User: The target is the bacterial small ribosomal subunit protein uS17.

Target sequence: MKLFIGNVISVKMKQTAVVNVTRAWTHPIYHKTIKRTKKYLVHDPQSLAVVGDVVRFAPAKPFSKRKHFILREVVSHHQLTQPVEANL

Starting minibinder: PLPNLSKKELEEFFEALSKVQREYGKAVRAGASKEELERILEKLLEVARKYLGPEIKAFLEAVAADAESVIEKLNIIFNLMYQMYFKILERLQ

The predicted pose of the binder on its target:
Amino acid sequence: MKLFIGNVISVKMKQTAVVNVTRAWTHPIYHKTIKRTKKYLVHDPQSLAVVGDVVRFAPAKPFSKRKHFILREVVSHHQLTQPVEANL
Amino acid sequence: PLPNLSKKELEEFFEALSKVQREYGKAVRAGASKEELERILEKLLEVARKYLGPEIKAFLEAVAADAESVIEKLNIIFNLMYQMYFKILERLQ
């Protein structure tokens, strides 16, 4: 199963991350770099993703007409949450 | 073509890459200047040079060259470098 990697750009939708995936290569004839970026709607049932995170996600059964992907892991936390001091 | 890193070198690459990613996140949240973001970009490209080699560093620079902002450059390069990490990891497994 192919896994996708991208940057989370929005988590405004419930249990959903909007993820940008960039692909890049060098054109074999023109020797010019080419990039393409595509947005994916990724199901995040535990709301683990935060804007700026790098995440891995995979195809899944449709959760809606546009949501056919599920979050597999947060590869790099973009933010460190401040520890909340526990009142013991 | 991606380099053949040892398991130890690949772990070091991931840790170095993720350290710069955390620094980037802190800088963005703090409203960092363009100059601070450019320093972070330089750190990121040095990770690329050290672990992936000068040819891949040059490729990443070329891909990001037409980006409209330093933030866009950083996002593109982070995305590609993590993809490269997982491709190398797959070869070791």

Expert: All the structures and outcomes discussed here come from model predictions, not from experiments.

User: With the starting design as the template, what does R22K+G25D do?

Expert: This mutant ranks worse. In the binder's first helix, R22 only grazes target H77, and G25 has no lasting contact. The model cannot place the mutant reliably, so there are no new contacts to read. An aspartate may be awkward in the space a glycine occupied, but its effect cannot be separated from that of the lysine.

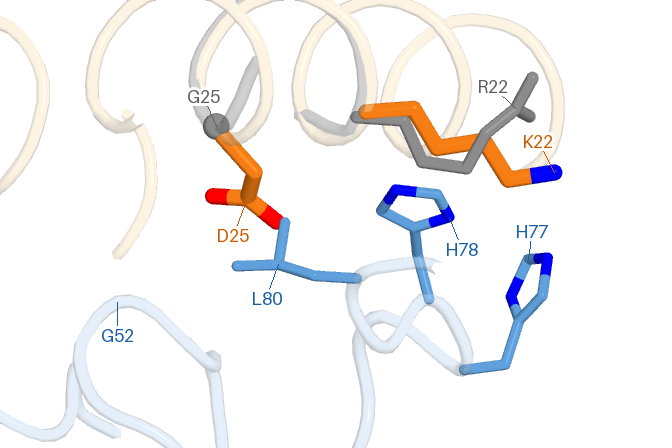
R22K+G25D near target G52, H77, H78 and L80, with old side chains in gray, new ones in orange and target residues in blue. The close-ups each come from a single predicted structure, whose polar contacts are dashed; the discussion ignores those that don't recur across predictions.

User: What about Q21N, in the same helix?

Expert: It ranks about the same, and the template stays. Binder Q21 hydrogen-bonds to the backbone of target G52 and rests against S76. Asparagine, with the same amide on a shorter arm, hydrogen-bonds to S76 instead, while binder R29 gains a bond to the backbone of target Q79. The gains and losses may roughly cancel.

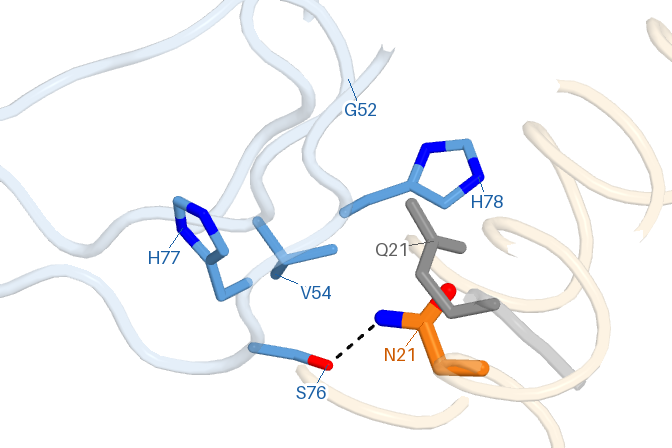
Q21N beside target G52, V54, S76, H77 and H78.

User: And S69D, in the loop before the fourth helix?

Expert: The mutant is expected to be a stronger binder and becomes the template. Neither serine nor aspartate keeps a contact with the target, so the contacts do not explain the gain. Aspartate often stabilizes the start of a helix, which is one possible reason.

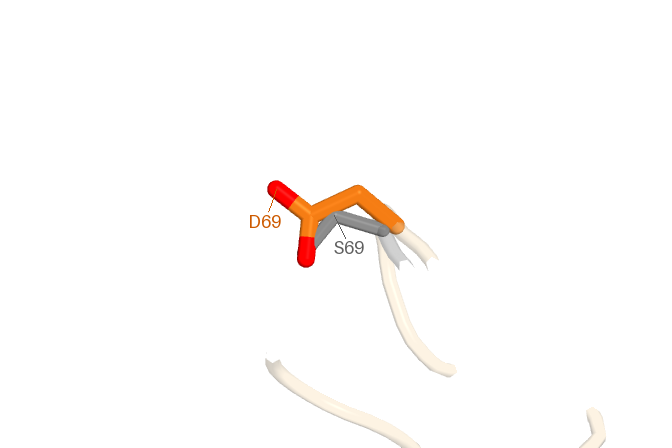
S69D, with the old binder overlaid on the new pose and no target residue near enough to draw.

User: How does Q21N fare with D69 present?

Expert: Here it ranks worse and is not kept. In this template, binder Q21 hydrogen-bonds to both target S76 and the G52 backbone, whereas N21 retains only the S76 bond. Other contacts shift too: binder F14 leaves target H78, and binder N79 gains a bond to target N7. Losing the link to G52 may be the cost, since this time the S76 bond is nothing new.

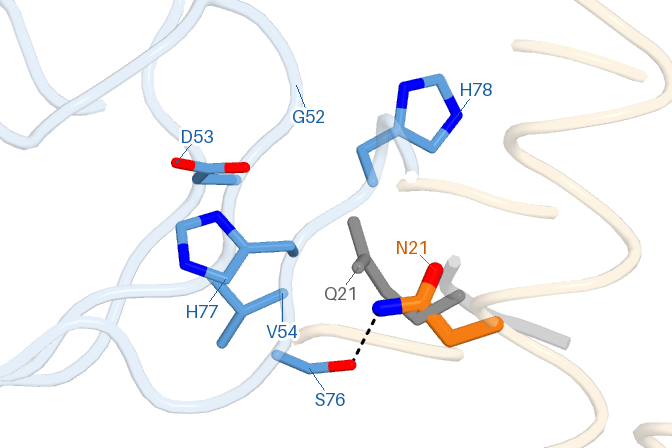
Q21N among target G52, D53, V54, S76, H77 and H78.

User: What happens with Y82E, in the fourth helix?

Expert: By the model, it is far less likely to bind. The ring of binder Y82 lies against target V54 and V75, and with glutamate there is no dependable pose. Those valines offer a nonpolar surface, so a smaller, charged side chain probably covers it poorly and pays a price for shedding water.

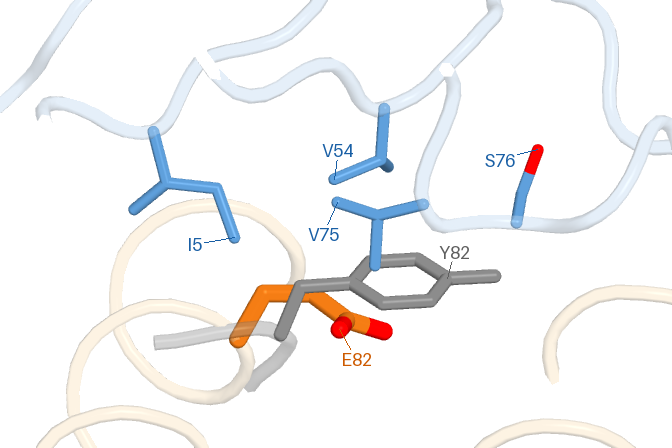
Y82E facing target I5, V54, V75 and S76.

User: What does Q83Y+Q93D give?

Expert: A weaker binder is expected. Binder Q83, in the fourth helix, packs against target I5 and hydrogen-bonds to the T22 backbone. Tyrosine lies against target L3 and R23 instead, and binder N79 loses its bonds to the backbone of target I5 and T22. At the binder's C-terminus, D93 gives up only a faint touch on target N87. The disrupted backbone bonding seems the likelier cause, though neither substitution appears alone.

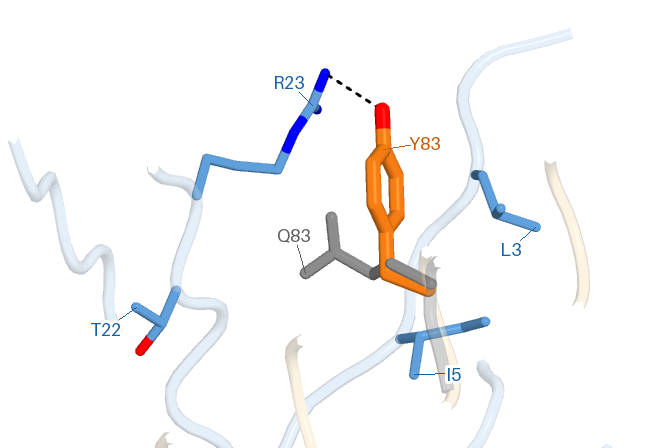
Q83Y with target L3, I5, T22 and R23.

User: How about I76S+N79W, also in the fourth helix?

Expert: That pair ranks far worse. Binder I76 leans on target K35, while binder N79 fits against target G6 and hydrogen-bonds to the backbone of I5 and T22. The mutant has no reliable placement. Serine offers little nonpolar surface, and tryptophan is bulky and cannot reproduce an amide's bonding, so either could be responsible.

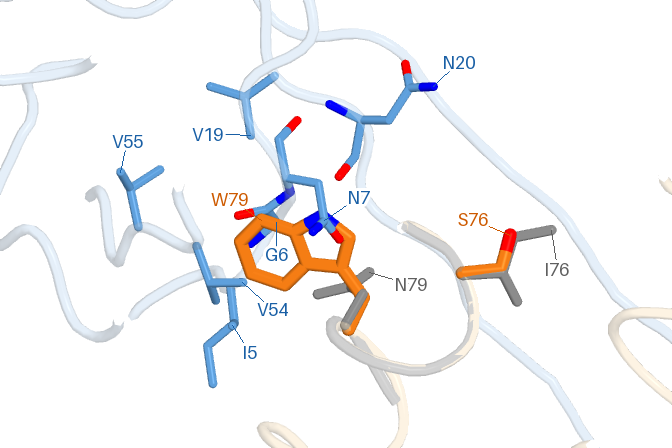
I76S+N79W overlaid on the earlier design's pose, near target I5, G6, N7, V19, N20, V54 and V55.

User: What is the result of L5F+L89K?

Expert: The model makes this mutant more likely to bind, and it becomes the template. Binder position 5 is in the opening loop and position 89 is late in the fourth helix. Neither holds a steady target contact before or after. Binder N75 even loses a backbone hydrogen bond with target N7, and binder N79 eases off target G6, so the contacts leave the improvement unexplained.

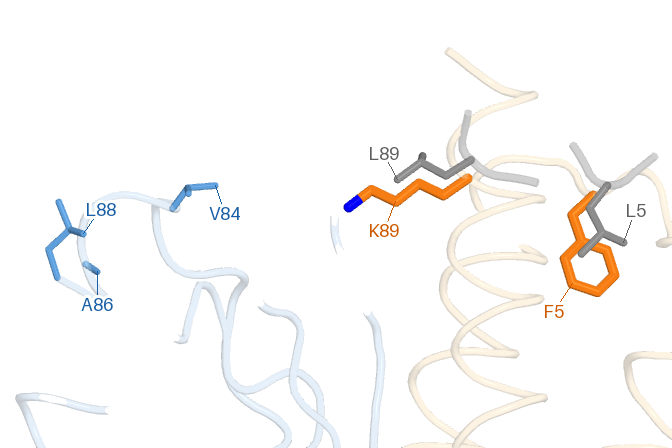
L5F+L89K, shown with target V84, A86 and L88.

User: And Q21N+K57V on this template?

Expert: It ranks better, and both substitutions carry forward. Binder N21 keeps the glutamine's bond to the target G52 backbone and its packing on S76, and adds a hydrogen bond to S76. Nearby, binder R22 now bonds to the target S76 backbone and lies against H77, and binder Y24 settles on target G52. Position 57, in the third helix, has no steady contact with either side chain.

The first helix appears better seated, but Q21N alone was neutral or unfavorable earlier. The gain could come from V57, the changed template or their combination.

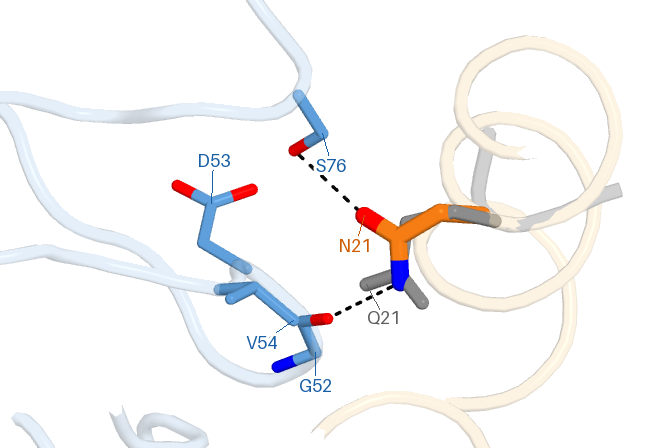
Q21N next to target G52, D53, V54 and S76.

User: What does L80Y do in the fourth helix?

Expert: It is expected to be a much weaker binder. Binder L80 packs against the small target residue A24, and the tyrosine mutant yields no trustworthy pose. A plausible reading is that this spot suits a leucine but cannot accommodate a longer, rigid ring with a polar tip.

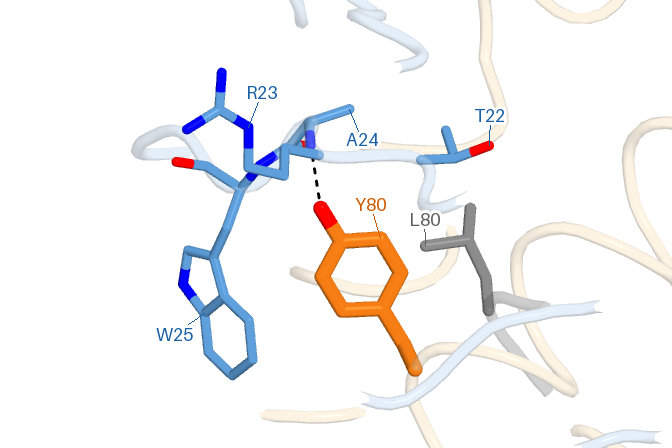
L80Y alongside target T22, R23, A24 and W25.

User: How does F59Y+E72L compare?

Expert: It ranks worse than the template. Binder F59, in the third helix, rests on target A24 and W25, whereas tyrosine packs on T33 instead. In the fourth helix, E72 brushes target K35 and leucine makes no steady contact. The added hydroxyl may move the ring off its nonpolar seat, although removing a negative charge near the lysine could also matter.

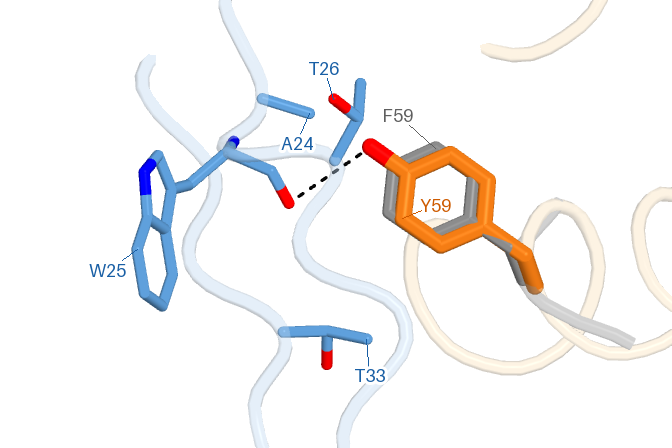
F59Y near target A24, W25, T26 and T33.

User: And S18Q+F59I?

Expert: This mutant is much less likely to bind, by the model. Binder I59 only skims target T26 and T33, losing the ring's packing on A24 and W25. In the first helix, S18 hardly reaches target S76, while Q18 hydrogen-bonds to it and to the V75 backbone. However, binder N21 and R22 lose their bonds to the backbone of target G52 and S76, respectively. Both mutants at position 59 leave A24 and W25, suggesting that this packing matters, but each carries a second substitution.

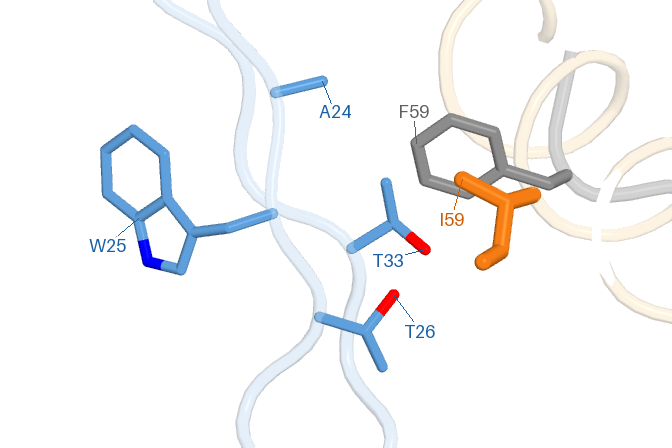
F59I with target A24, W25, T26 and T33.

User: What comes of V28L+N79W?

Expert: A far weaker binder is predicted. Binder V28, in the first helix, lightly touches target V51 and G52, and binder N79 bonds to the backbone of target I5 and T22 while lying against G6. No convincing pose emerges for the mutant. Both mutants containing W79 behave this way, which points toward tryptophan being too large there, without clearing L28.

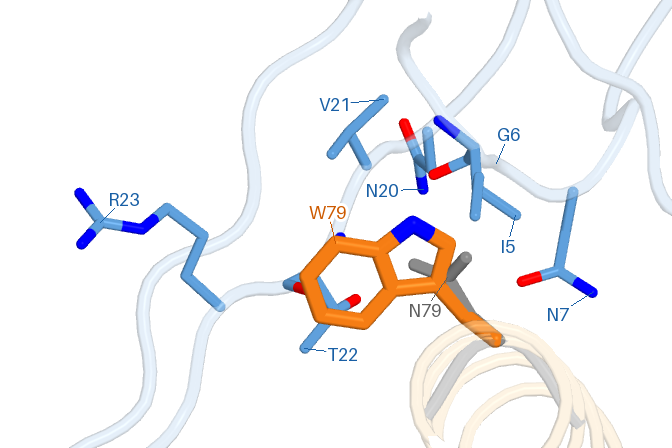
N79W overlaid on the earlier design's pose, with target I5, G6, N7, N20, V21, T22 and R23.

User: What about Y24F+D66Q?

Expert: The ranking is far worse. Binder Y24 packs on target G52, but phenylalanine holds no steady contact, and binder N21 also loses its bond to G52. In the loop after the third helix, D66 forms a salt bridge with target K35. Glutamine still touches K35 and bonds to the target T33 backbone, but has no charge to pair with the lysine. Either the lost salt bridge or the looser first helix could account for the drop.

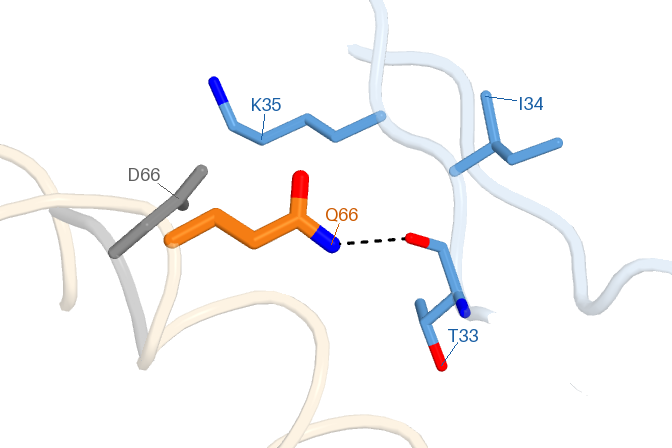
D66Q beside target T33, I34 and K35.

User: What does R29L change?

Expert: By the model, binding becomes far less likely. Binder R29, near the end of the first helix, packs against target V50 and hydrogen-bonds to the V51 backbone. Leucine does neither, and binder F14 and R22 lose contacts with target H78 and S76, respectively. Arginine's reach and hydrogen-bonding tip probably help secure the whole helix, which a shorter nonpolar side chain cannot do.

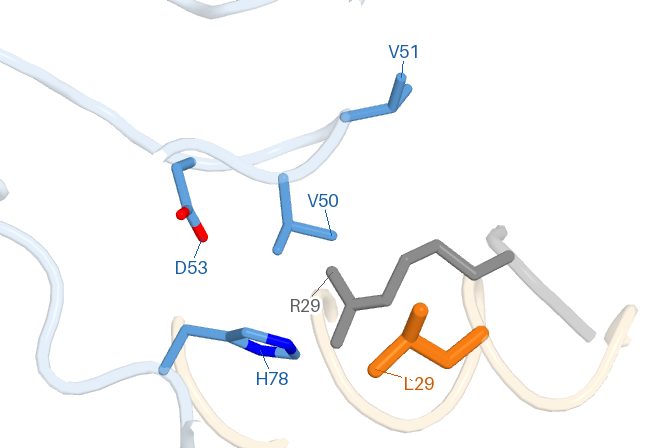
R29L near target V50, V51, D53 and H78.

User: And N21P+F78A?

Expert: This mutant ranks far worse. Binder P21 still touches target S76 but loses the asparagine's hydrogen bonds to S76 and the G52 backbone. Proline also tends to distort a helix. In the fourth helix, F78 barely meets target V54, and alanine just skims V54 and N7. Removing that ring might weaken the binder's own core, so proline cannot take all the blame.

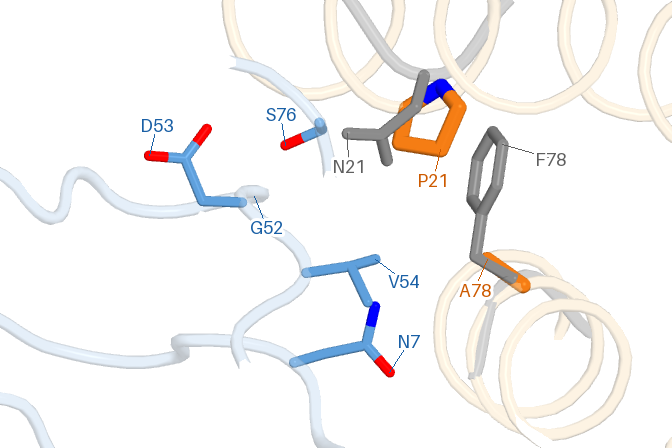
N21P+F78A among target N7, G52, D53, V54 and S76.

User: Which design is best overall?

Expert: The template carrying L5F+Q21N+K57V+S69D+L89K ranks far better than the start, and its interface is predicted with confidence. Among those substitutions, only N21 makes steady target contacts.

Final sequence: PLPNFSKKELEEFFEALSKVNREYGKAVRAGASKEELERILEKLLEVARKYLGPEIVAFLEAVAADAEDVIEKLNIIFNLMYQMYFKIKERLQ

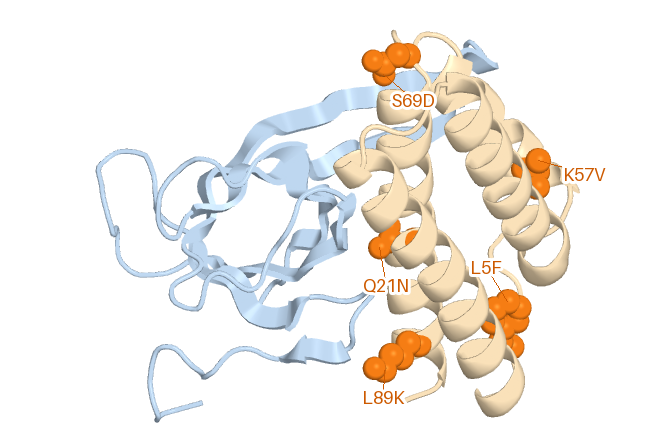
The final complex, with the target in pale blue, the binder in pale orange and side chains that differ from the start as orange spheres.

User: What does this target want from a binder?

Expert: The predictions favor nonpolar packing combined with polar side chains that reach the target's backbone. In the binder's fourth helix, that means an aromatic Y82 over target V54 and V75, a compact L80 against target A24, and amides at 79 and 83 for the backbone around target I5 and T22. Binder F14, V63, I76 and F86 add packing, though none is varied alone.

In the first helix, they favor a long hydrogen-bond donor, R29, at target V50 and V51, and an amide at 21 linking target G52 and S76, supported by binder R22 and Y24. Paired substitutions also suggest keeping binder F59 on target A24 and W25, and an acidic D66 opposite target K35.

They disfavor glutamate at binder position 82, tyrosine at 80 and leucine at 29. Less certainly, they argue against large rings at 79 or 83, proline at 21, and new hydrogen bonds that come at the expense of established contacts.